Changing a minibinder against TsaE

The binder covers a largely helical surface of TsaE, a tRNA threonylcarbamoyladenosine biosynthesis protein from the Patescibacteria group. This surface mixes aromatic and aliphatic side chains with charged ones and extends to a strand near the end of the chain. Every structure and binding outcome here is computed, and none is measured.

Target sequence: MRLKIIAGLEFGNRKSIWYYLFMDVVTKTIEETKKVAEKFLAELLSRKDEATLVALSGDLGSGKTTFVQQCAKIFGIESKVTSPTFVIMKKYPIPEFSKRSNLNALRFFVHIDAYRLKSGEELLKLNWQELISDPQNLIFIEWPENVMSVMTQNALQISFKSLDETKRRIVL

Starting binder, 69 residues: QTLASLPQNSQMKIRRFALPVKALKDARGGRLSDEDREFFREIARELLRRLGAKIDASEAFEEVLRRIQ

Here is the predicted structure of the unmutated complex.
Amino acid sequence: MRLKIIAGLEFGNRKSIWYYLFMDVVTKTIEETKKVAEKFLAELLSRKDEATLVALSGDLGSGKTTFVQQCAKIFGIESKVTSPTFVIMKKYPIPEFSKRSNLNALRFFVHIDAYRLKSGEELLKLNWQELISDPQNLIFIEWPENVMSVMTQNALQISFKSLDETKRRIVL
Amino acid sequence: QTLASLPQNSQMKIRRFALPVKALKDARGGRLSDEDREFFREIARELLRRLGAKIDASEAFEEVLRRIQ
Repeated sequence: MRLKIIAGLEFGNRKSIWYYLFMDVVTKTIEETKKVAEKFLAELLSRKDEATLVALSGDLGSGKTTFVQQCAKIFGIESKVTSPTFVIMKKYPIPEFSKRSNLNALRFFVHIDAYRLKSGEELLKLNWQELISDPQNLIFIEWPENVMSVMTQNALQISFKSLDETKRRIVL
Repeated sequence: QTLASLPQNSQMKIRRFALPVKALKDARGGRLSDEDREFFREIARELLRRLGAKIDASEAFEEVLRRIQ
């Protein structure tokens, strides 16, 4: 039950609805980032004809990789998920025991870091068309601005900003 | 022109809209008054405007009502 939403509605406070609809969260700890990741994954829908693509924008140290790590952890992926800055892409099988009713069609967790890429053509050379066309793939891509030519309008976009040494702003 | 054609972030925000609708419906004993419905239609209209969506707000709101059943 969302007690803050109910209280806002009963007091006529329309701003609480907008905060909820346009999730703009400040996190101070990894545990708070995990809660944001849990809410994100609970609202996510897999697609029937293409991969689910999540584009993560923000400067170095803004929390992008931490968010991906928390999502992987929620899926029960026990491998150490680190940013694949130099290898570009890592693909992890999603354990069958981690079924989520909204995402039960997904089989692979794909983590891409486009920091070193100069254009979307470099992703095309890495079988991007096969990856993005497979509805079993959940793809998280860091630094999507470097590969904008292959980003689709169906990408979910998450923005990250460092506010200080511990605080991050996450906009979903 | 349809909900399915919107960017994914926009579709996600529309799905989120169902929670406050359901929360108020539950708080009102399972029914929304005409005033509650108009309140949510105005919110839906403004949401769609901010998203740049060319979808009728009443159609979007009725779809949300169907989903929370």

Each variant is built on the best design so far and compared with it. Changes always refer to the binder.

1. Is my colleague right that L6V with M12I weakens predicted binding? Yes, it does. The binder's L6 lies in a loop without lasting target contact, while M12, in its first helix, rests against target F40, E43, L44 and L156. The variant has no reliable modelled placement. Branched isoleucine may fit less readily than flexible methionine, though L6V could contribute. Both changes are dropped.

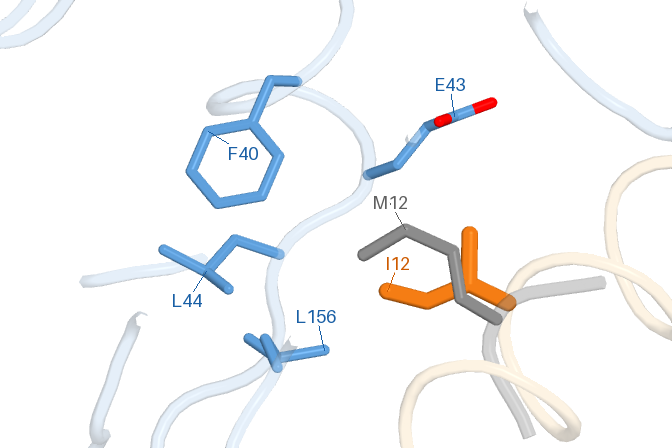
M12I beside target F40, E43, L44 and L156, with the old side chain gray, the new one orange and target residues blue. Here and below, any dashes link polar atoms that lie close in one sampled model; the text goes by what most predictions agree on, which may be fewer bonds.

2. Is K13R with E38A tolerated without loss of predicted affinity? Yes, and it even improves. In the first helix, arginine lies against target F22 as lysine did, while position 38, in the second helix, stays clear of the target. Binder R16 gains a backbone hydrogen bond to target Y20, although binder L19 and F39 lose contacts. Arginine's flat tip may suit the aromatic ring, but the credit cannot be divided. This becomes the best design so far.

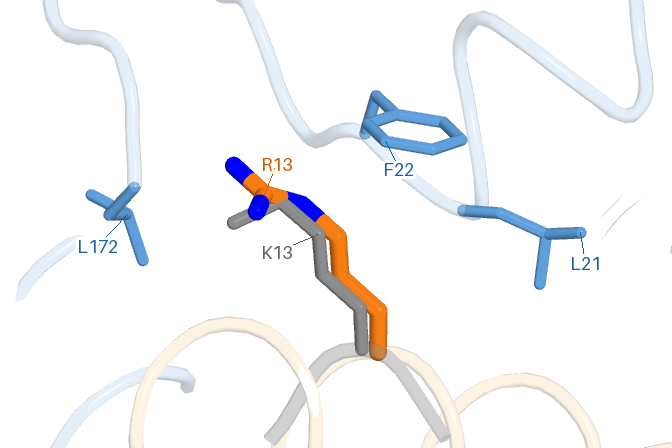
K13R with target L21, F22 and L172.

3. Could you say whether R16F with I43H is favorable? No, it is predicted to be very unfavorable. The binder's R16, in the first helix, forms a salt bridge with target E43 and hydrogen bonds to the backbone of target L21 and L172. Phenylalanine's ring can do neither. Histidine also puts a polar group where second-helix I43 met target I17. No dependable pose emerges, and the pair is discarded.

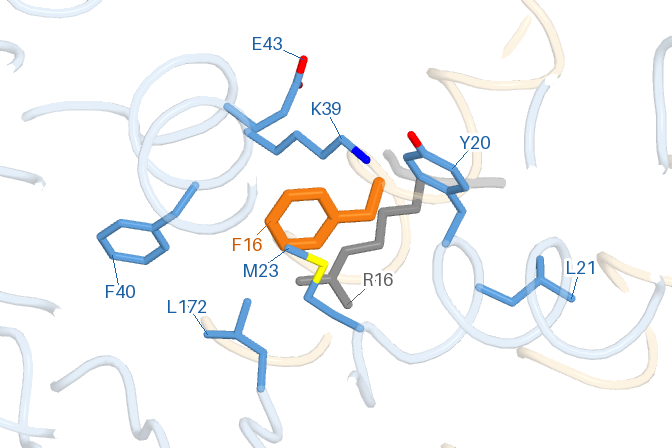
R16F among target Y20, L21, M23, E43 and L172.

4. Can L19A with P20L be regarded as beneficial? Yes, the predicted gain is large. In the first helix, L19 only grazed target Y20, whereas A19 meets target R2. P20 lay against target L9 and Y20, whereas L20 reaches target I5. Binder R28 also gains a salt bridge with target E10. Removing proline may steady the helix while adding nonpolar reach, though neither change is tested alone. Both are carried forward.

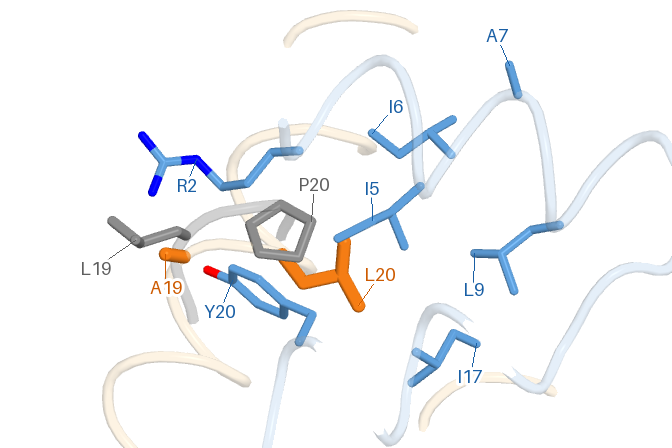
P20L and L19A near target R2, I5, L9 and Y20.

5. My colleague expects R13K with I43N to bind more poorly; do the predictions agree? Yes, by a wide margin. Lysine keeps contact with target F22 but lacks the hydrogen bond that R13 now makes to the backbone of target L172. Asparagine retains target W18 but loses I17, plausibly because a small polar side chain covers this oily patch poorly. Neither change stays.

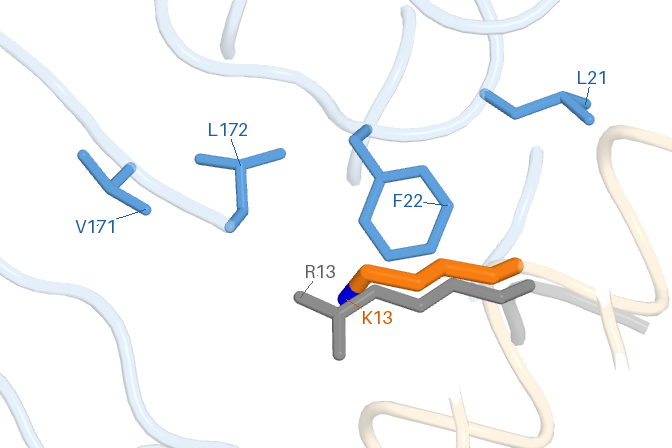
R13K beside target L21, F22 and L172.

6. Does predicted affinity survive N9D with R16F? No, it falls sharply. The binder's N9, in the first helix, touches target L156 and Q157 and hydrogen bonds to the latter's backbone. Aspartate adds a negative charge and lacks the amide's hydrogen-bond donor, while phenylalanine again removes the salt bridge to target E43. The model cannot place this variant confidently, and it is set aside.

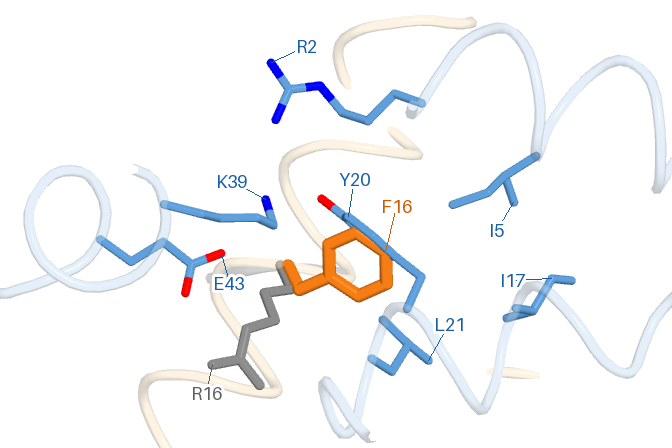
R16F near target Y20, L21 and E43, with the variant laid onto the earlier design's pose.

7. May I ask whether R15S with R16A favors binding? No, the prediction is far worse. The binder's R15 hydrogen bonds to the backbone of target E43 and leans on target L45, complementing the polar network of its neighbor R16. Serine and alanine are probably too short to maintain these links. No trustworthy pose is found, and both arginines stay.

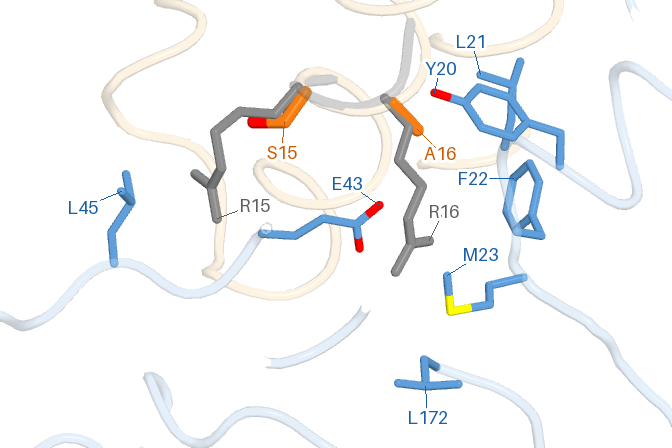
R16A and R15S near target Y20, L21, E43 and L45, with the variant laid onto the earlier design's pose.

8. Do N9L and L47Y benefit engagement of the target? No, they are predicted to be strongly detrimental. Leucine's side chain cannot reproduce N9's hydrogen bond to target Q157. In the second helix, tyrosine may crowd the place where L47 meets target W18 and F22. With the variant's placement uncertain, these explanations remain tentative. The pair is dropped.

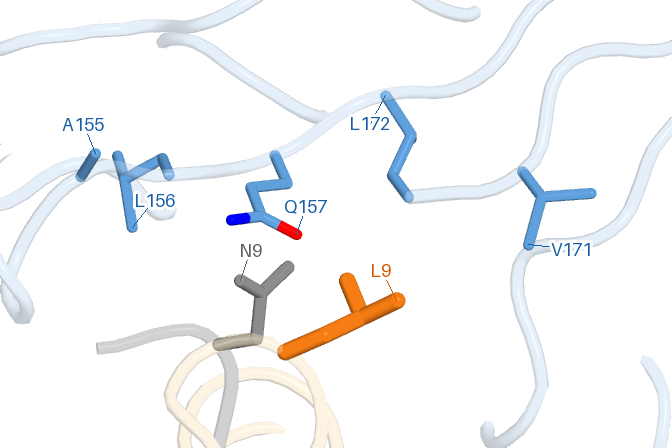
N9L beside target A155, L156 and Q157.

9. Is it true, as my colleague thinks, that F17V with L24Q lowers predicted affinity? Yes, your colleague is right. In the first helix, V17 sits against target L21, which F17 hardly reached, and Q24 keeps L24's contact with target I6. However, binder R16 loses its hold on target Y20. That shift, or a polar amide beside isoleucine, may account for the decline. Neither change is kept.

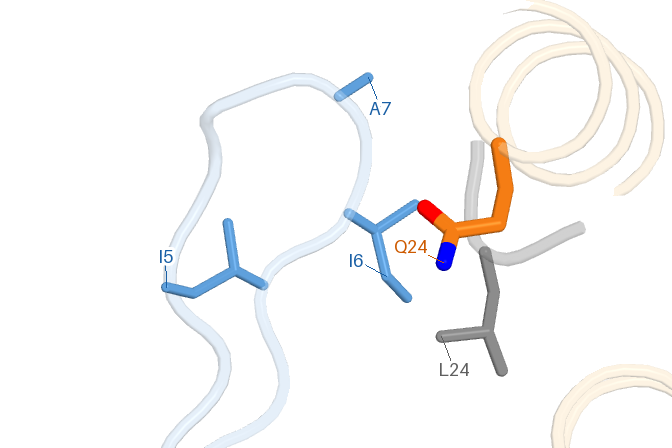
L24Q beside target I5, I6 and A7.

10. Is R13Q with F39Y tolerated? No, predicted affinity is lost. Glutamine preserves R13's contact with target F22 and its hydrogen bond to target L172, but lacks its charge. In the second helix, F39 rested on target L9, R14 and I17, whereas tyrosine makes no lasting contact. Its hydroxyl may be unwelcome there, though either change could be responsible. Both are discarded.

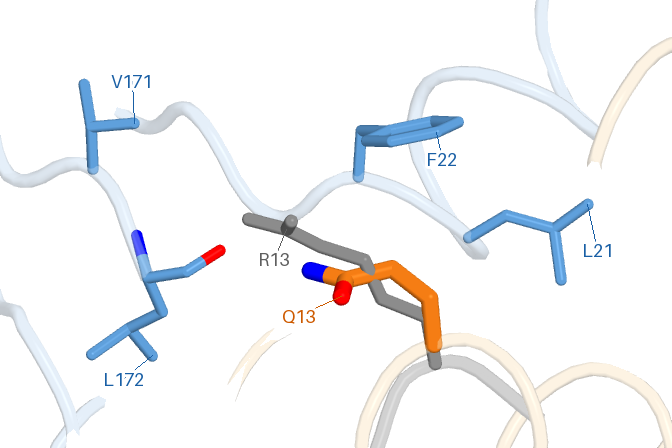
R13Q beside target L21, F22 and L172.

11. Sorry to bother you, but is Q8G with F39M favorable? No, it is predicted to be unfavorable. The first-helix Q8 lay against target N154 and L156, which glycine only brushes. Methionine keeps target L9 but loses the contacts F39 had with target R14 and I17. Both changes appear to reduce coverage, and glycine may also loosen the helix. The variant is set aside.

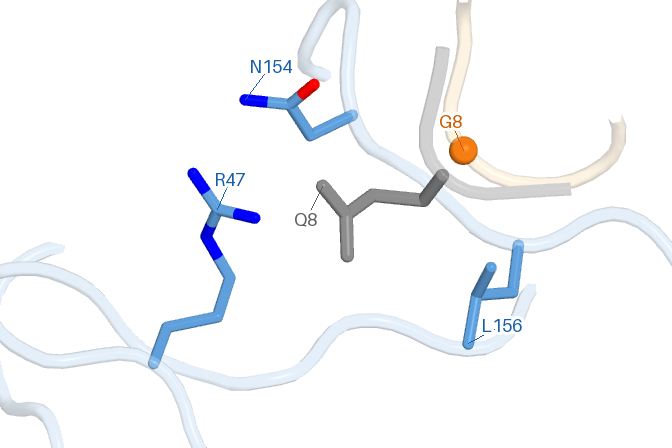
Q8G near target R47, N154 and L156.

12. Can E46A with L47I be considered beneficial? No, the modelled loss is large. Both second-helix positions still touch target W18, but isoleucine exchanges target F22 for L21. The salt bridge between binder R28 and target E10 also disappears, as does binder R16's backbone hydrogen bond to target Y20. The altered shapes may shift how the whole binder sits. E46 and L47 remain.

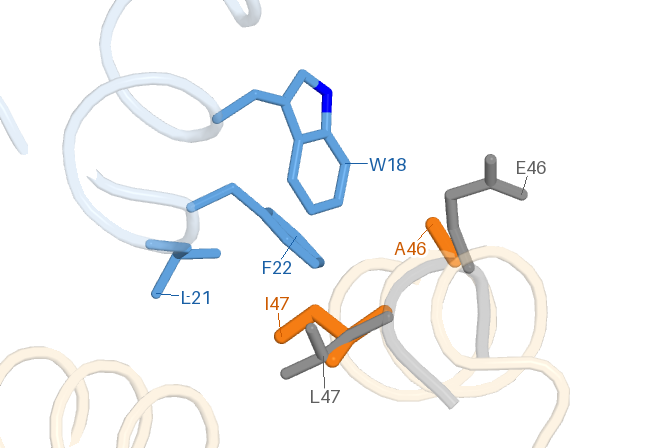
L47I and E46A against target W18, L21 and F22.

13. Does Q8N with R13N bind more poorly, as my colleague suspects? Yes, far more poorly in the prediction. N8 keeps its neighbors and adds a hydrogen bond to the backbone of target N154. N13 still touches target F22 but bonds to the backbone of target L21 instead of L172. New hydrogen bonds need not mean a better design, and the shorter side chains may fit less well. Both are dropped.

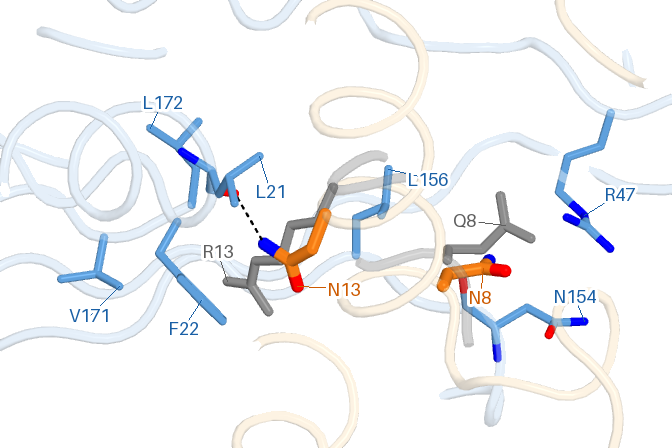
Q8N and R13N with target L21, F22, N154, L156 and L172.

14. Are M12R and R13P tolerated together? No, predicted affinity drops steeply. Of methionine's four target partners, R12 keeps only F40. Proline touches target F22 but loses the hydrogen bond to target L172, and binder R15 lets go of target E43 and L45. A charge in a mostly nonpolar site and a proline within the helix are both plausible causes. Neither is retained.

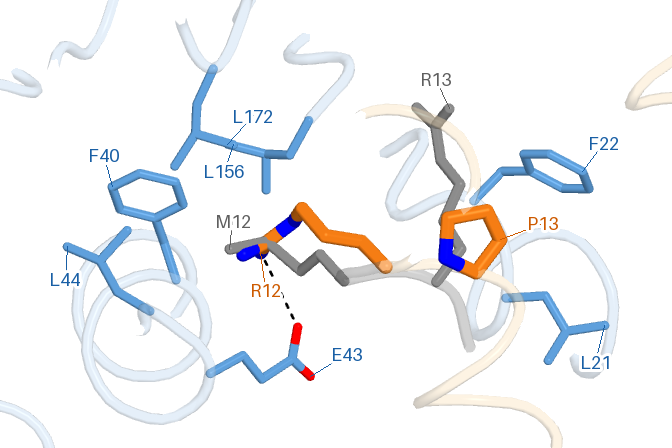
M12R and R13P with target F22, F40, E43, L44, L156 and L172.

15. Could you tell me whether R13A alone is favorable? No, it is computed to be unfavorable. Alanine scarcely reaches target F22, and neither it nor binder R16 hydrogen bonds to target L172. This single change shows that R13 contributes in the model, probably by covering the ring and helping to hold the target's chain end. Arginine stays.

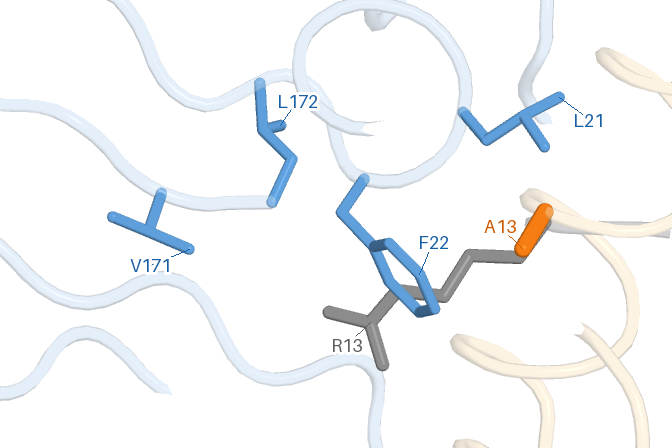
R13A near target L21, F22 and L172.

16. Is Q8M with R16V beneficial? No, it is predicted to be highly detrimental. Methionine replaces the polar amide beside target N154 and L156. Valine cannot supply R16's salt bridge to target E43 or its side-chain hydrogen bonds. As in the earlier variants lacking R16, no reliable pose results, which points toward that arginine without isolating it. The pair is discarded.

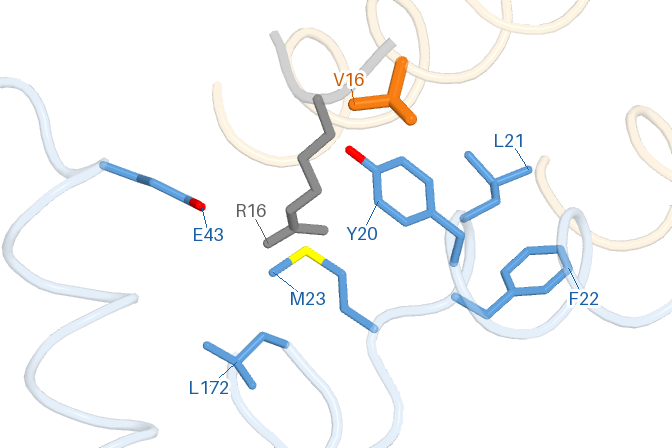
R16V among target Y20, L21, M23, E43 and L172.

17. Is my colleague right that N9Q weakens binding? No, it is predicted to bind more strongly. Glutamine keeps asparagine's contacts with target L156 and Q157, including the hydrogen bond to the Q157 backbone. Binder Q8 trades packing against target N154 for a backbone hydrogen bond to it. The extra methylene may let the amide reach its partner more comfortably. This becomes the best design so far.

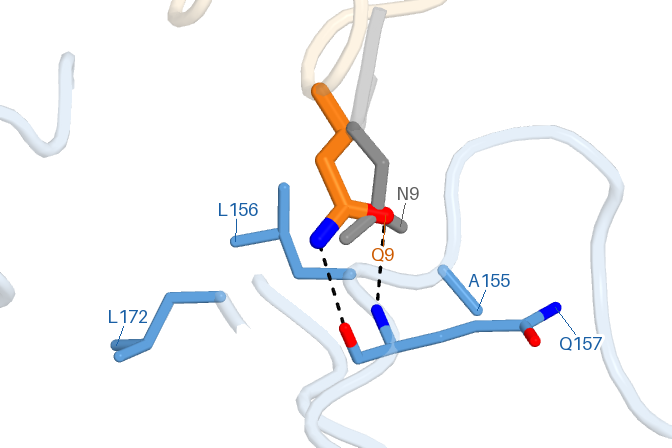
N9Q beside target A155, L156, Q157 and L172.

18. Is Q9I with F39L tolerated without loss of predicted affinity? No, the loss is large. Isoleucine keeps target L156 but gives up target Q157 and its hydrogen bond, and binder Q8 loses its bond to target N154. Leucine only skims target L9, leaving target R14 and I17. Nonpolar character alone seems insufficient here, and both changes are dropped.

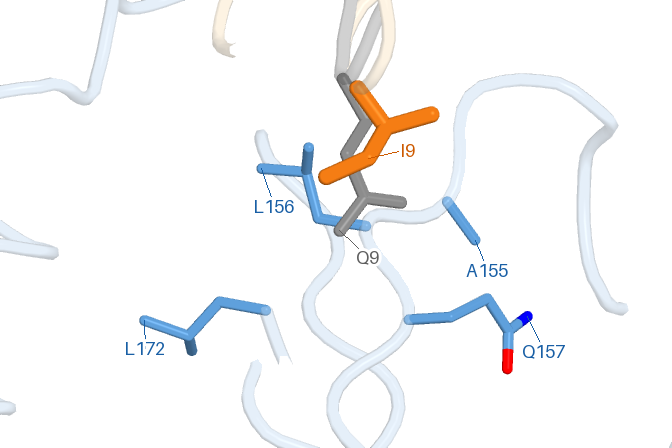
Q9I beside target A155, L156, Q157 and L172.

The best design overall carries N9Q, K13R, L19A, P20L and E38A. It is predicted to bind far better than the start, with a confidently modelled interface.

Final binder: QTLASLPQQSQMRIRRFAALVKALKDARGGRLSDEDRAFFREIARELLRRLGAKIDASEAFEEVLRRIQ

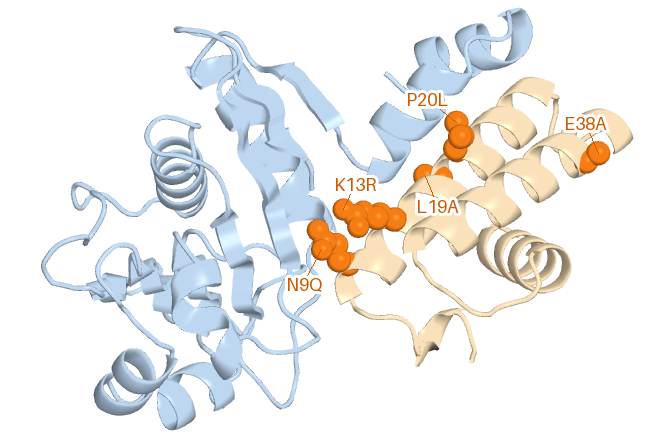
The final complex, with the target pale blue, the binder pale orange and side chains that differ from the start as orange spheres.

The predictions favor a first helix rich in long side chains. Binder R16 pairs with target E43 and bonds to nearby backbone, R15 supports it, and R13 covers target F22 while reaching L172. Position 9 suits an amide, preferably glutamine, at target Q157, with binder Q8 alongside. Flexible M12 fits against target F40 and L156. Farther along, binder A19 and L20 are favored as a pair, with leucine meeting target I5 and I17 and binder R28 pairing with target E10.

On the second helix, the predictions favor phenylalanine at 39 against target L9, R14 and I17, and nonpolar I43 and L47, flanked by E46 and R50, over target I17, W18 and F22. They argue against replacing R13 or R16, losing the amide at 9, putting proline within the first helix, and placing polar groups at 12 or 43. Most of these preferences come from paired changes, and only those for R13 over alanine and Q9 over asparagine are tested alone.